# Designing a minibinder against TsaE

The surface this binder covers is an exposed β-strand flanked by loops and a short helical stretch, where hydrophobic side chains lie among charged ones. It belongs to the bacterial tRNA threonylcarbamoyladenosine biosynthesis protein TsaE.

Target sequence: MEKIEIKNIEETKKLAYDLVGQLQGGELIALVGNLGAGKTVFVKAMAQALAVEDNVTSPTFVLLKVYKTKHQSIKKLVHVDCYRLEGKEDLADIGLAEYIEDPEALVVIEWADKIHNLPAERITINIKNLGGDLRSIEID

Starting minibinder, 79 residues: SPFADGRARIARLRPRPKESGRIEEVFLLPKNPEEFEAWARQVDLDKYGEESLEAMRRGFAAAGLGDLWDAALRRHRAR

In silico complex, binder last:
Amino acid sequence: MEKIEIKNIEETKKLAYDLVGQLQGGELIALVGNLGAGKTVFVKAMAQALAVEDNVTSPTFVLLKVYKTKHQSIKKLVHVDCYRLEGKEDLADIGLAEYIEDPEALVVIEWADKIHNLPAERITINIKNLGGDLRSIEID
Amino acid sequence: SPFADGRARIARLRPRPKESGRIEEVFLLPKNPEEFEAWARQVDLDKYGEESLEAMRRGFAAAGLGDLWDAALRRHRAR
Repeated sequence: MEKIEIKNIEETKKLAYDLVGQLQGGELIALVGNLGAGKTVFVKAMAQALAVEDNVTSPTFVLLKVYKTKHQSIKKLVHVDCYRLEGKEDLADIGLAEYIEDPEALVVIEWADKIHNLPAERITINIKNLGGDLRSIEID
Repeated sequence: SPFADGRARIARLRPRPKESGRIEEVFLLPKNPEEFEAWARQVDLDKYGEESLEAMRRGFAAAGLGDLWDAALRRHRAR
């Protein structure tokens, strides 16, 4: 997998747009990175590429939000942030199982290691903060 | 049940419908008064109908936070 150096937020947005252009629906994306790495910025850019009309926000206590999109094949963006989970929950406990199986959903999970039985078939995006606006993004 | 395994206080909520369609939200509810106050400062109760508010009430009551929820809901409804 290639490592991509990101110089500013606009390059992050372009990468997210390009990635969404390669998706058809039914994909599962795991976003990996420490606090402040830019995971939610990346999700916001994907939401813009999908023409989601609502503001995508980093929830403090919201575990999962389902957004309606205007994309032709990806009708739902499912944004999950597992930061506050205790680490023993499974897909059914948090209401995620139905969306994982939905071919019209794109499921994007921050802190995905908190989910016990997450499917192995997934796209993993690693975002590393290099200081300032610099990031390193690796897509596996 | 929104509180199935007893270790996670999860409430499945629907914001009020708009012409553009539904948005679902799943919350991990606060487990103590300090977390409740942080949650209460951030949540917009205008987004939710009575069914969702009742789901929240049940979750907070199960966590021993029912009095705090009742007070917060009364403040919201007095607006």

Every structure and outcome here is computed, not measured. The binder's second strand pairs with the target's backbone between Phe61 and Val66, while its first helix leans on target Phe61. Each trial modifies the template, meaning the best design so far. Residues belong to the binder unless marked as the target's.

## Trial 1: F27L

Phe27, in the second strand, rests against target Phe61 and Val62. What happens when F27L trades its ring for a smaller, branched side chain?

Prediction: The change comes out ahead and enters the template. Leu27 keeps the contact with target Phe61, while Arg22 and Ile23 gain contacts with target Lys65 and Lys76, respectively. Less bulk may let the neighbouring loop settle closer.

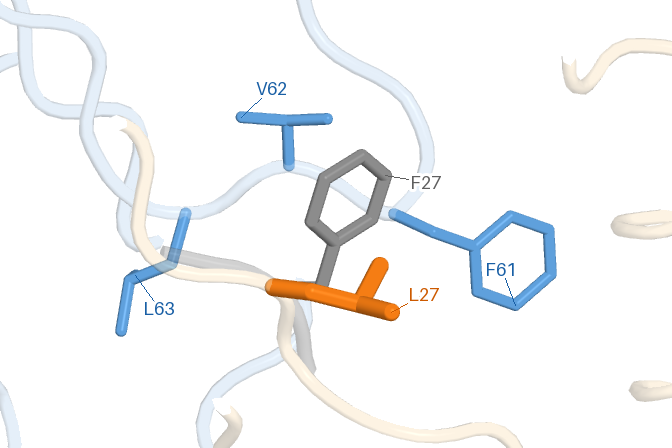
F27L, with the old side chain gray, the new one orange, and target Phe61, Val62 and Leu63 blue. Only one of the repeated predictions is pictured each time, with dashes for its possible hydrogen bonds; only those that persist from model to model count as bonds in the text.

## Trial 2: L28E and A38M

Strand residue Leu28 makes a backbone hydrogen bond with target Phe61 and touches target Arg84 and Leu85. Ala38, in the first helix, also meets target Phe61. How do L28E and A38M fare together?

Prediction: The pair comes out far behind, with no reliable bound arrangement. Burying a charge at 28 or crowding the ring from 38 could each be responsible.

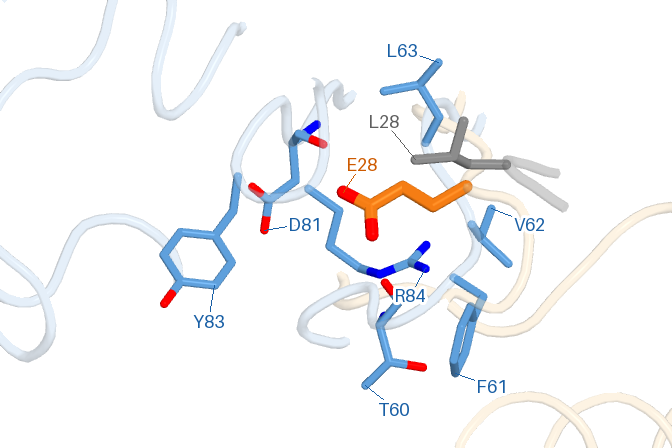
L28E laid onto the template's pose, near target Phe61, Leu63 and Arg84.

## Trial 3: P30S

Pro30, late in the second strand, lies against target Phe61. What does P30S, a small polar replacement, do?

Prediction: It is predicted to weaken binding. Ser30 has no lasting contact and the binder shifts, losing its hold on target Glu89, Asp93 and Ile94 while reaching target Tyr67. Serine probably offers the ring too little nonpolar surface.

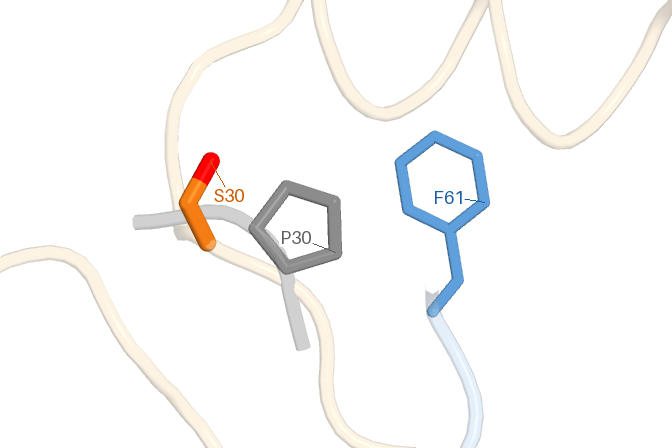
P30S beside target Phe61.

## Trial 4: D5P and L27Y

Loop residue Asp5 has no regular partner on the target, and Leu27 touches target Phe61. What follows from combining D5P with L27Y?

Prediction: This variant comes out behind. Pro5 stays unengaged, while Tyr27 meets target Phe61 and Val62, as phenylalanine does. Contacts with target Asp54, Lys65 and Glu89 are lost elsewhere. A ring at 27 again seems unfavourable, although the proline may contribute.

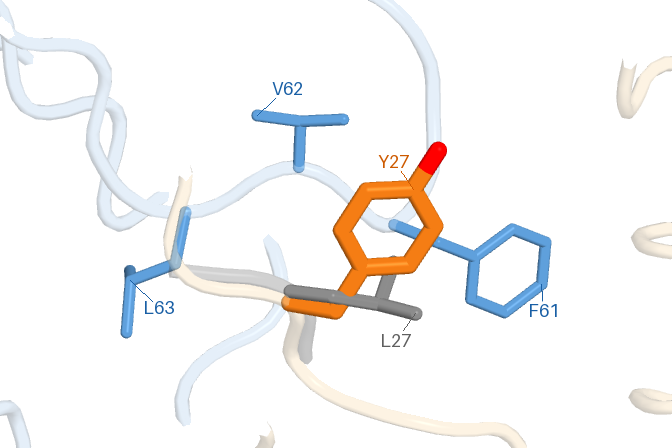
L27Y with target Phe61, Val62 and Leu63.

## Trial 5: S20T and K31Y

In the binder's loops, Ser20 hydrogen-bonds to target Asp54 and Lys31 forms a salt bridge with target Glu86. Where do S20T and K31Y leave the design?

Prediction: Together they are predicted to weaken binding. Thr20 only grazes target Asp54, and Tyr31 finds no stable partner. Either lost polar bond could matter, and this trial cannot separate them.

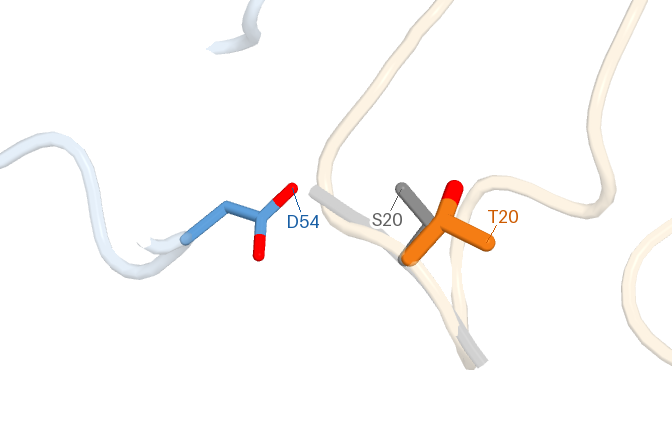
S20T next to target Asp54.

## Trial 6: E35D

Glu35, in the first helix, touches target Phe61 and pairs its charge with target Arg84. Does shortening it through E35D matter?

Prediction: The two designs come out about level, so the template stays. Asp35 still meets the ring but loses the salt bridge, and Arg12 loses its own with target Glu98. A new hydrogen bond from Ala8's backbone to target Glu89 may compensate.

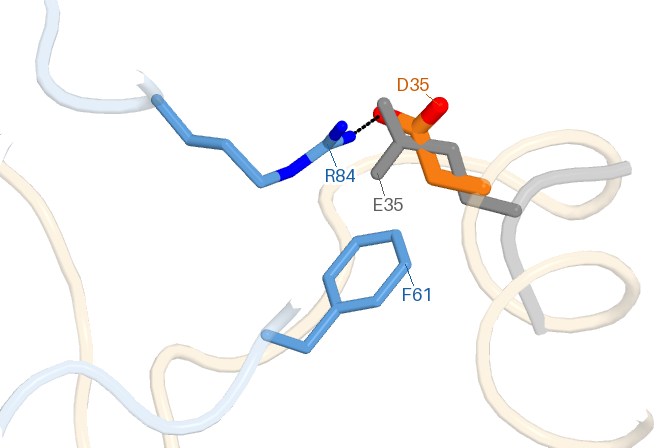
E35D with target Phe61 and Arg84.

## Trial 7: E25Q

Glu25, in the second strand, sits against target Val62. What if E25Q keeps its shape but removes its charge?

Prediction: Glutamine comes out behind. It still touches target Val62, but Arg22 leaves target Lys65 and Ala8 leaves target Glu89. The negative charge may help by attracting the nearby target Lys65.

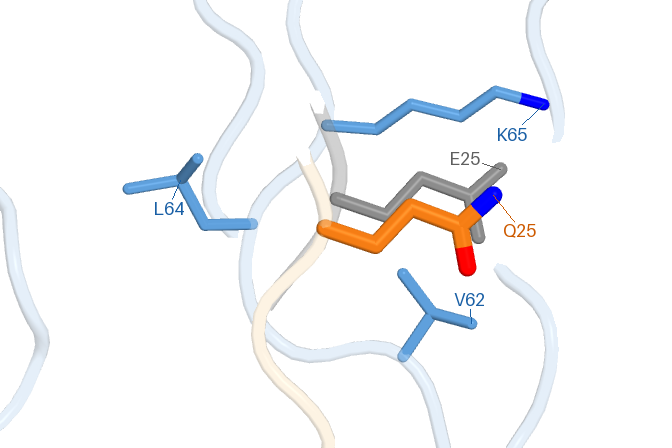
E25Q among target Val62, Leu64 and Lys65.

## Trial 8: S20T

Ser20 hydrogen-bonds to target Asp54. What does S20T do by itself?

Prediction: Binding is predicted to stay about the same, and the template keeps serine. Thr20 again only brushes target Asp54, so that bond seems dispensable. This points to K31Y as the likely cost in trial 5.

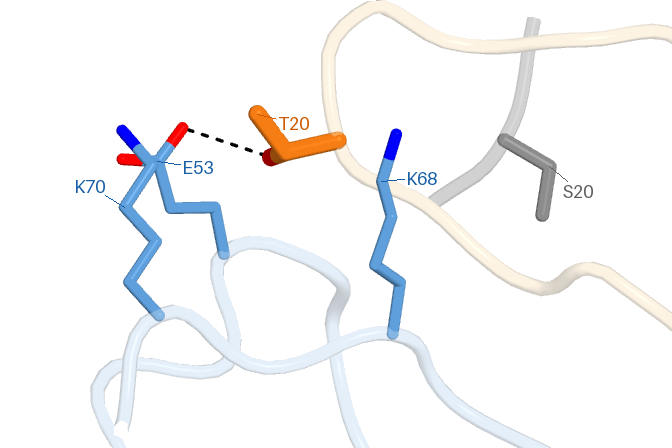
S20T, with the old binder laid onto the new pose, near target Glu53, Lys68 and Lys70.

## Trial 9: R7Y

Loop residue Arg7 forms a salt bridge with target Asp93. How does the uncharged ring of R7Y compare?

Prediction: The change is predicted to weaken binding. Tyr7 leans on target Glu89, which Ala8 no longer touches, and Ser20 lets go of target Asp54. A positive side chain probably suits this acidic patch better.

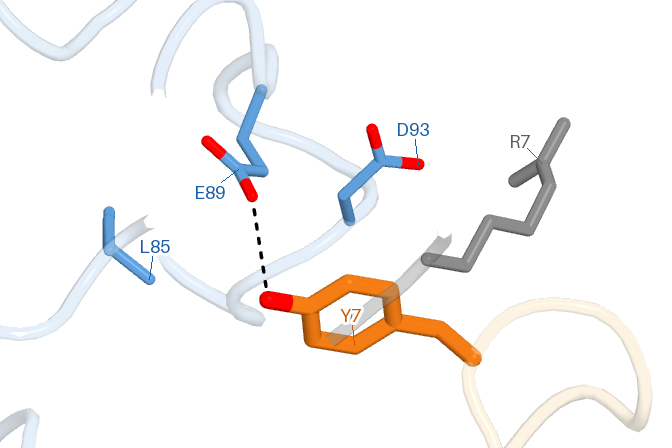
R7Y, with the old binder laid onto the new pose, near target Leu85, Glu89 and Asp93.

## Trial 10: I23S and E24Y

Loop residues Ile23 and Glu24 both touch target Val66 and bond to its backbone. Ile23 also contacts target Lys68 and Lys76, while Glu24 hydrogen-bonds to target Tyr99 near the like-charged target Glu98. What is the net effect of I23S and E24Y?

Prediction: The pair comes out behind. Ser23 hardly reaches the surface, and Tyr24 holds target Val66 but loses the bond to target Tyr99. These losses apparently outweigh any relief from repulsion, though neither change is isolated.

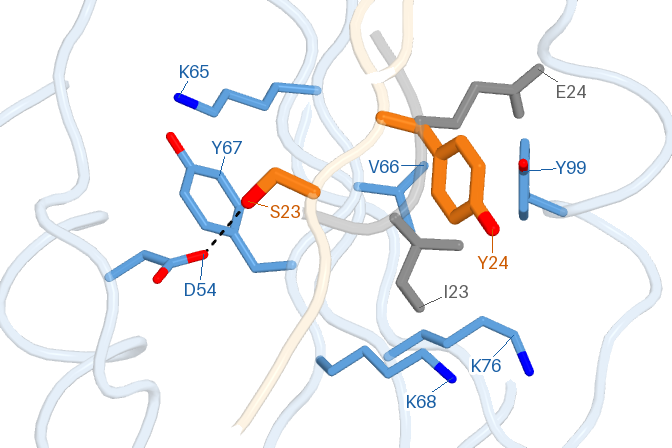
I23S and E24Y near target Val66, Lys68, Lys76 and Tyr99.

## Trial 11: E25T

Glu25 lies against target Val62. How does E25T, which brings a short residue common in strands, perform?

Prediction: Threonine is predicted to weaken binding. It only skims target Val62, Leu64 and Lys65, and Leu27 trades target Phe61 for target Val62. Like glutamine, it lacks the negative charge, which may be the common cause.

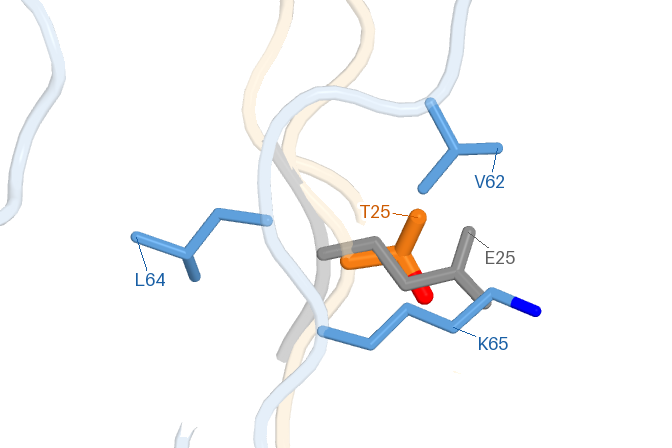
E25T beside target Val62, Leu64 and Lys65.

## Trial 12: P30F

Pro30 touches target Phe61. What happens when P30F puts a large aromatic side chain there?

Prediction: The variant comes out far ahead and becomes the template. Phe30 meets target Phe61, and the binder repositions. Ile10 gains target Leu63 and Arg22 bonds to the backbone of target Lys68, while the salt bridge from Arg7 to target Asp93 disappears.

The strand appears to slide by a residue, since Leu29 now makes the backbone bond to target Phe61 in place of Leu28. Broader nonpolar contact is a plausible reason for the gain and fits the serine result. Release from proline's backbone constraint cannot explain it alone, because serine offers that too.

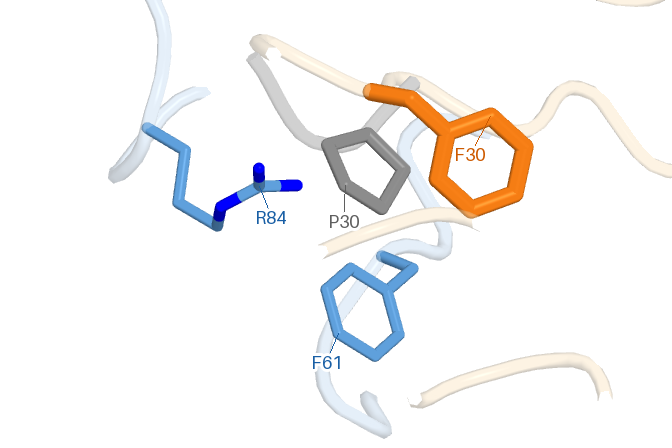
P30F with target Phe61 and Arg84.

## Trial 13: R14E and R22A

In the new template, loop residue Arg14 just grazes target Glu98. Arg22 forms a salt bridge with target Glu53, and both touches target Lys68 and bonds to its backbone. What do R14E and R22A bring?

Prediction: They are predicted to weaken binding greatly. Glu14 has no lasting contact, Ala22 meets target Lys65 and Tyr67, and the binder moves, parting Ile10 from target Leu63. Losing Arg22 as an anchor is a likely cause, but the charge reversal may also count.

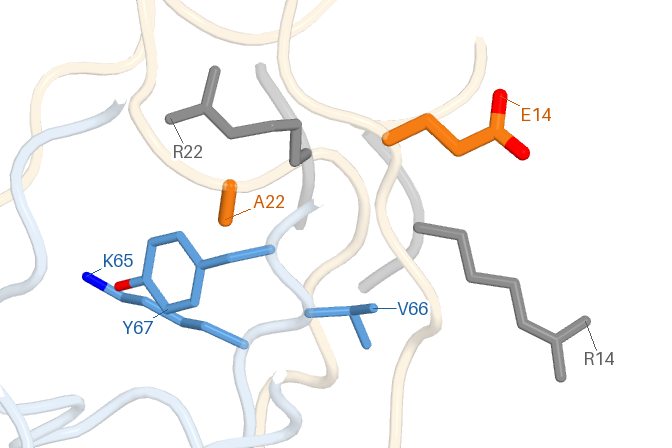
R22A and R14E, with the old binder laid onto the new pose, and target Lys65, Val66 and Tyr67.

## Trial 14: L29D

Strand residue Leu29 presses on target Leu63, and its backbone bonds to target Phe61 and Arg84. How does an acid fare here, through L29D?

Prediction: It comes out behind. Asp29 keeps those bonds and adds a salt bridge with target Arg84, but both it and Ile10 lose target Leu63. The new charge pair seemingly cannot repay the lost hydrophobic packing.

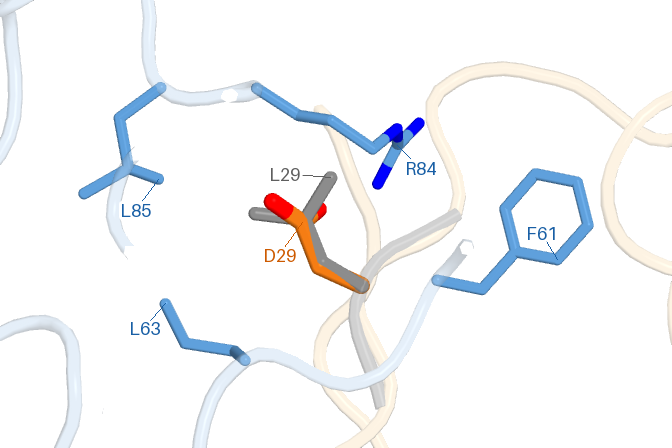
L29D among target Phe61, Leu63, Arg84 and Leu85.

## Trial 15: L28R

Leu28 now rests on target Val62. What comes of L28R, with its long, positive side chain?

Prediction: Arginine is predicted to weaken binding sharply, and the binder cannot be placed with confidence. With no new contacts to inspect, the best guess is that this position tolerates charge poorly, which also fits trial 2.

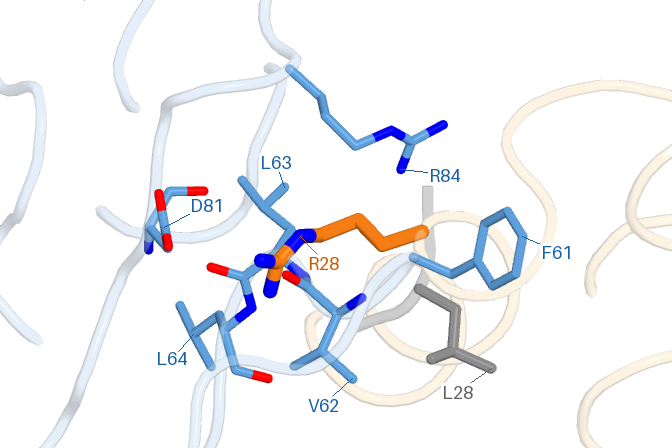
L28R laid onto the template's pose, near target Phe61, Val62, Leu63 and Arg84.

## Trial 16: A38V

Ala38 faces target Phe61 from the first helix. Does the extra bulk of A38V make a difference?

Prediction: The variant comes out roughly even, and alanine stays. Val38 touches the same ring, suggesting room for a slightly larger group but little to gain from it.

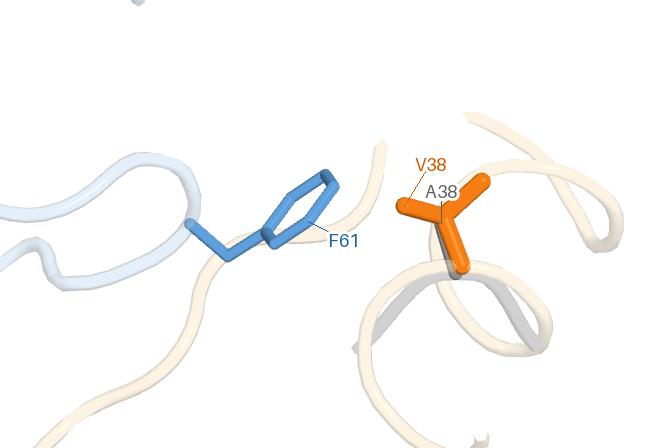
A38V against target Phe61.

## Trial 17: P17R and V26Y

Loop residue Pro17 has no consistent target contact, while strand residue Val26 touches target Val62 and Lys65. How do P17R and V26Y turn out?

Prediction: They are predicted to strengthen binding, and both join the template. Arg17 remains unengaged, Tyr26 lies against target Lys65, and Arg12 gains a hydrogen bond to target Tyr99, although Arg22 and Ile23 give up some contacts. The ring may suit lysine's long hydrocarbon stem, or replacing proline may relax the loop; neither change can take sole credit.

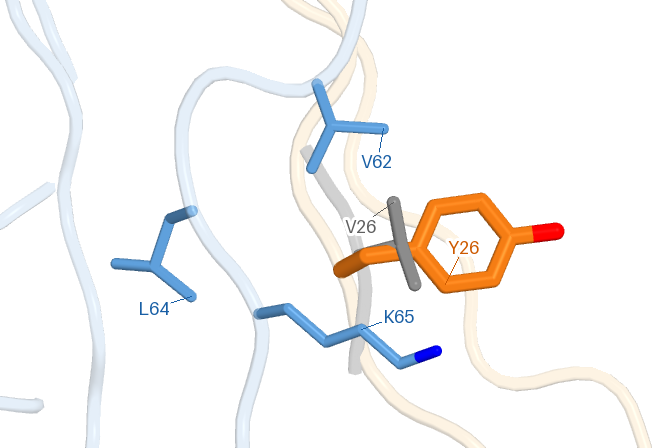
V26Y with target Val62, Leu64 and Lys65.

## Trial 18: F30K and W39M

Phe30 in the strand and Trp39 in the first helix both contact target Phe61. What results from F30K with W39M?

Prediction: The pair comes out far behind, yielding no dependable model of the complex. Removing both rings probably dismantles the pocket around target Phe61, though each change's share is unknown.

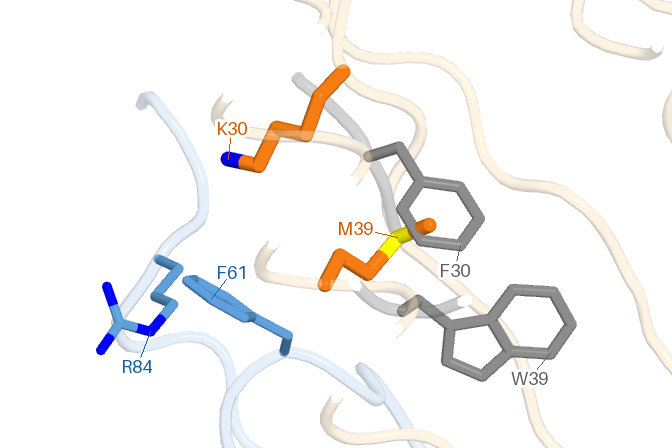
F30K and W39M near target Phe61 and Arg84.

## Trial 19: I10V

Ile10, in the first strand, contacts target Leu63 and Ile94. What does trimming one carbon with I10V do?

Prediction: Predicted binding is essentially unchanged, and the template keeps isoleucine. Val10 reaches both partners, which probably explains the tolerance, even though Lys31 stops leaning on target Arg84.

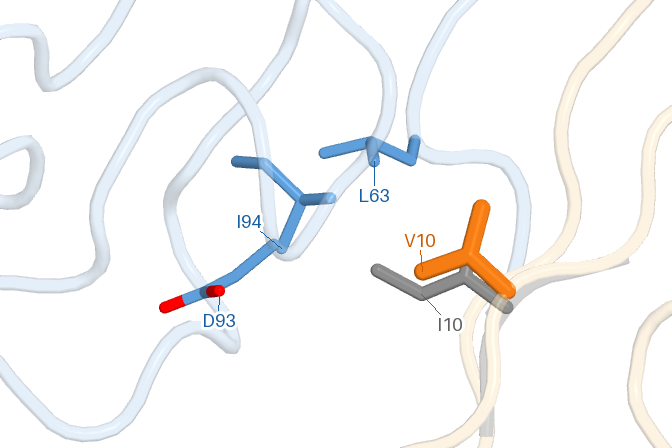
I10V beside target Leu63, Asp93 and Ile94.

## The resulting design

The overall best design carries F27L, P30F, P17R and V26Y. It comes out far ahead of the start in the prediction, and its interface is modelled with confidence.

Final sequence: SPFADGRARIARLRPRRKESGRIEEYLLLFKNPEEFEAWARQVDLDKYGEESLEAMRRGFAAAGLGDLWDAALRRHRAR

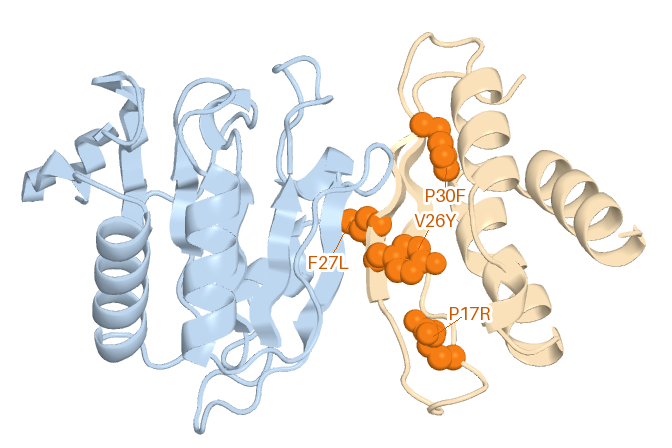
The whole final complex, with the target pale blue, the binder pale orange, and side chains that differ from the start as orange spheres.

## What does TsaE want from a binder?

The predictions favor a largely hydrophobic strand whose positions 25, 27 and 29 pair with the target's backbone from Val66 to Phe61. They prefer leucine to a ring at 27, and leucine to the charged residues tried at 28 and 29. Glutamate is preferred at 25, although both 25 and 27 are tested only before the strand slides. Tyr26 is favored in company with Arg17.

They also favor a nonpolar pocket around target Phe61, with phenylalanine at 30 as the clearest gain, Trp39 alongside, and alanine or valine at 38. Isoleucine or valine at 10 covers target Leu63 and Ile94. At the rim, the positive Arg22 and Lys31 appear worth keeping, on evidence from paired changes.

What the predictions discourage is charge at 28, a polar side chain at 30, and giving up hydrophobic packing at 29 in exchange for a salt bridge.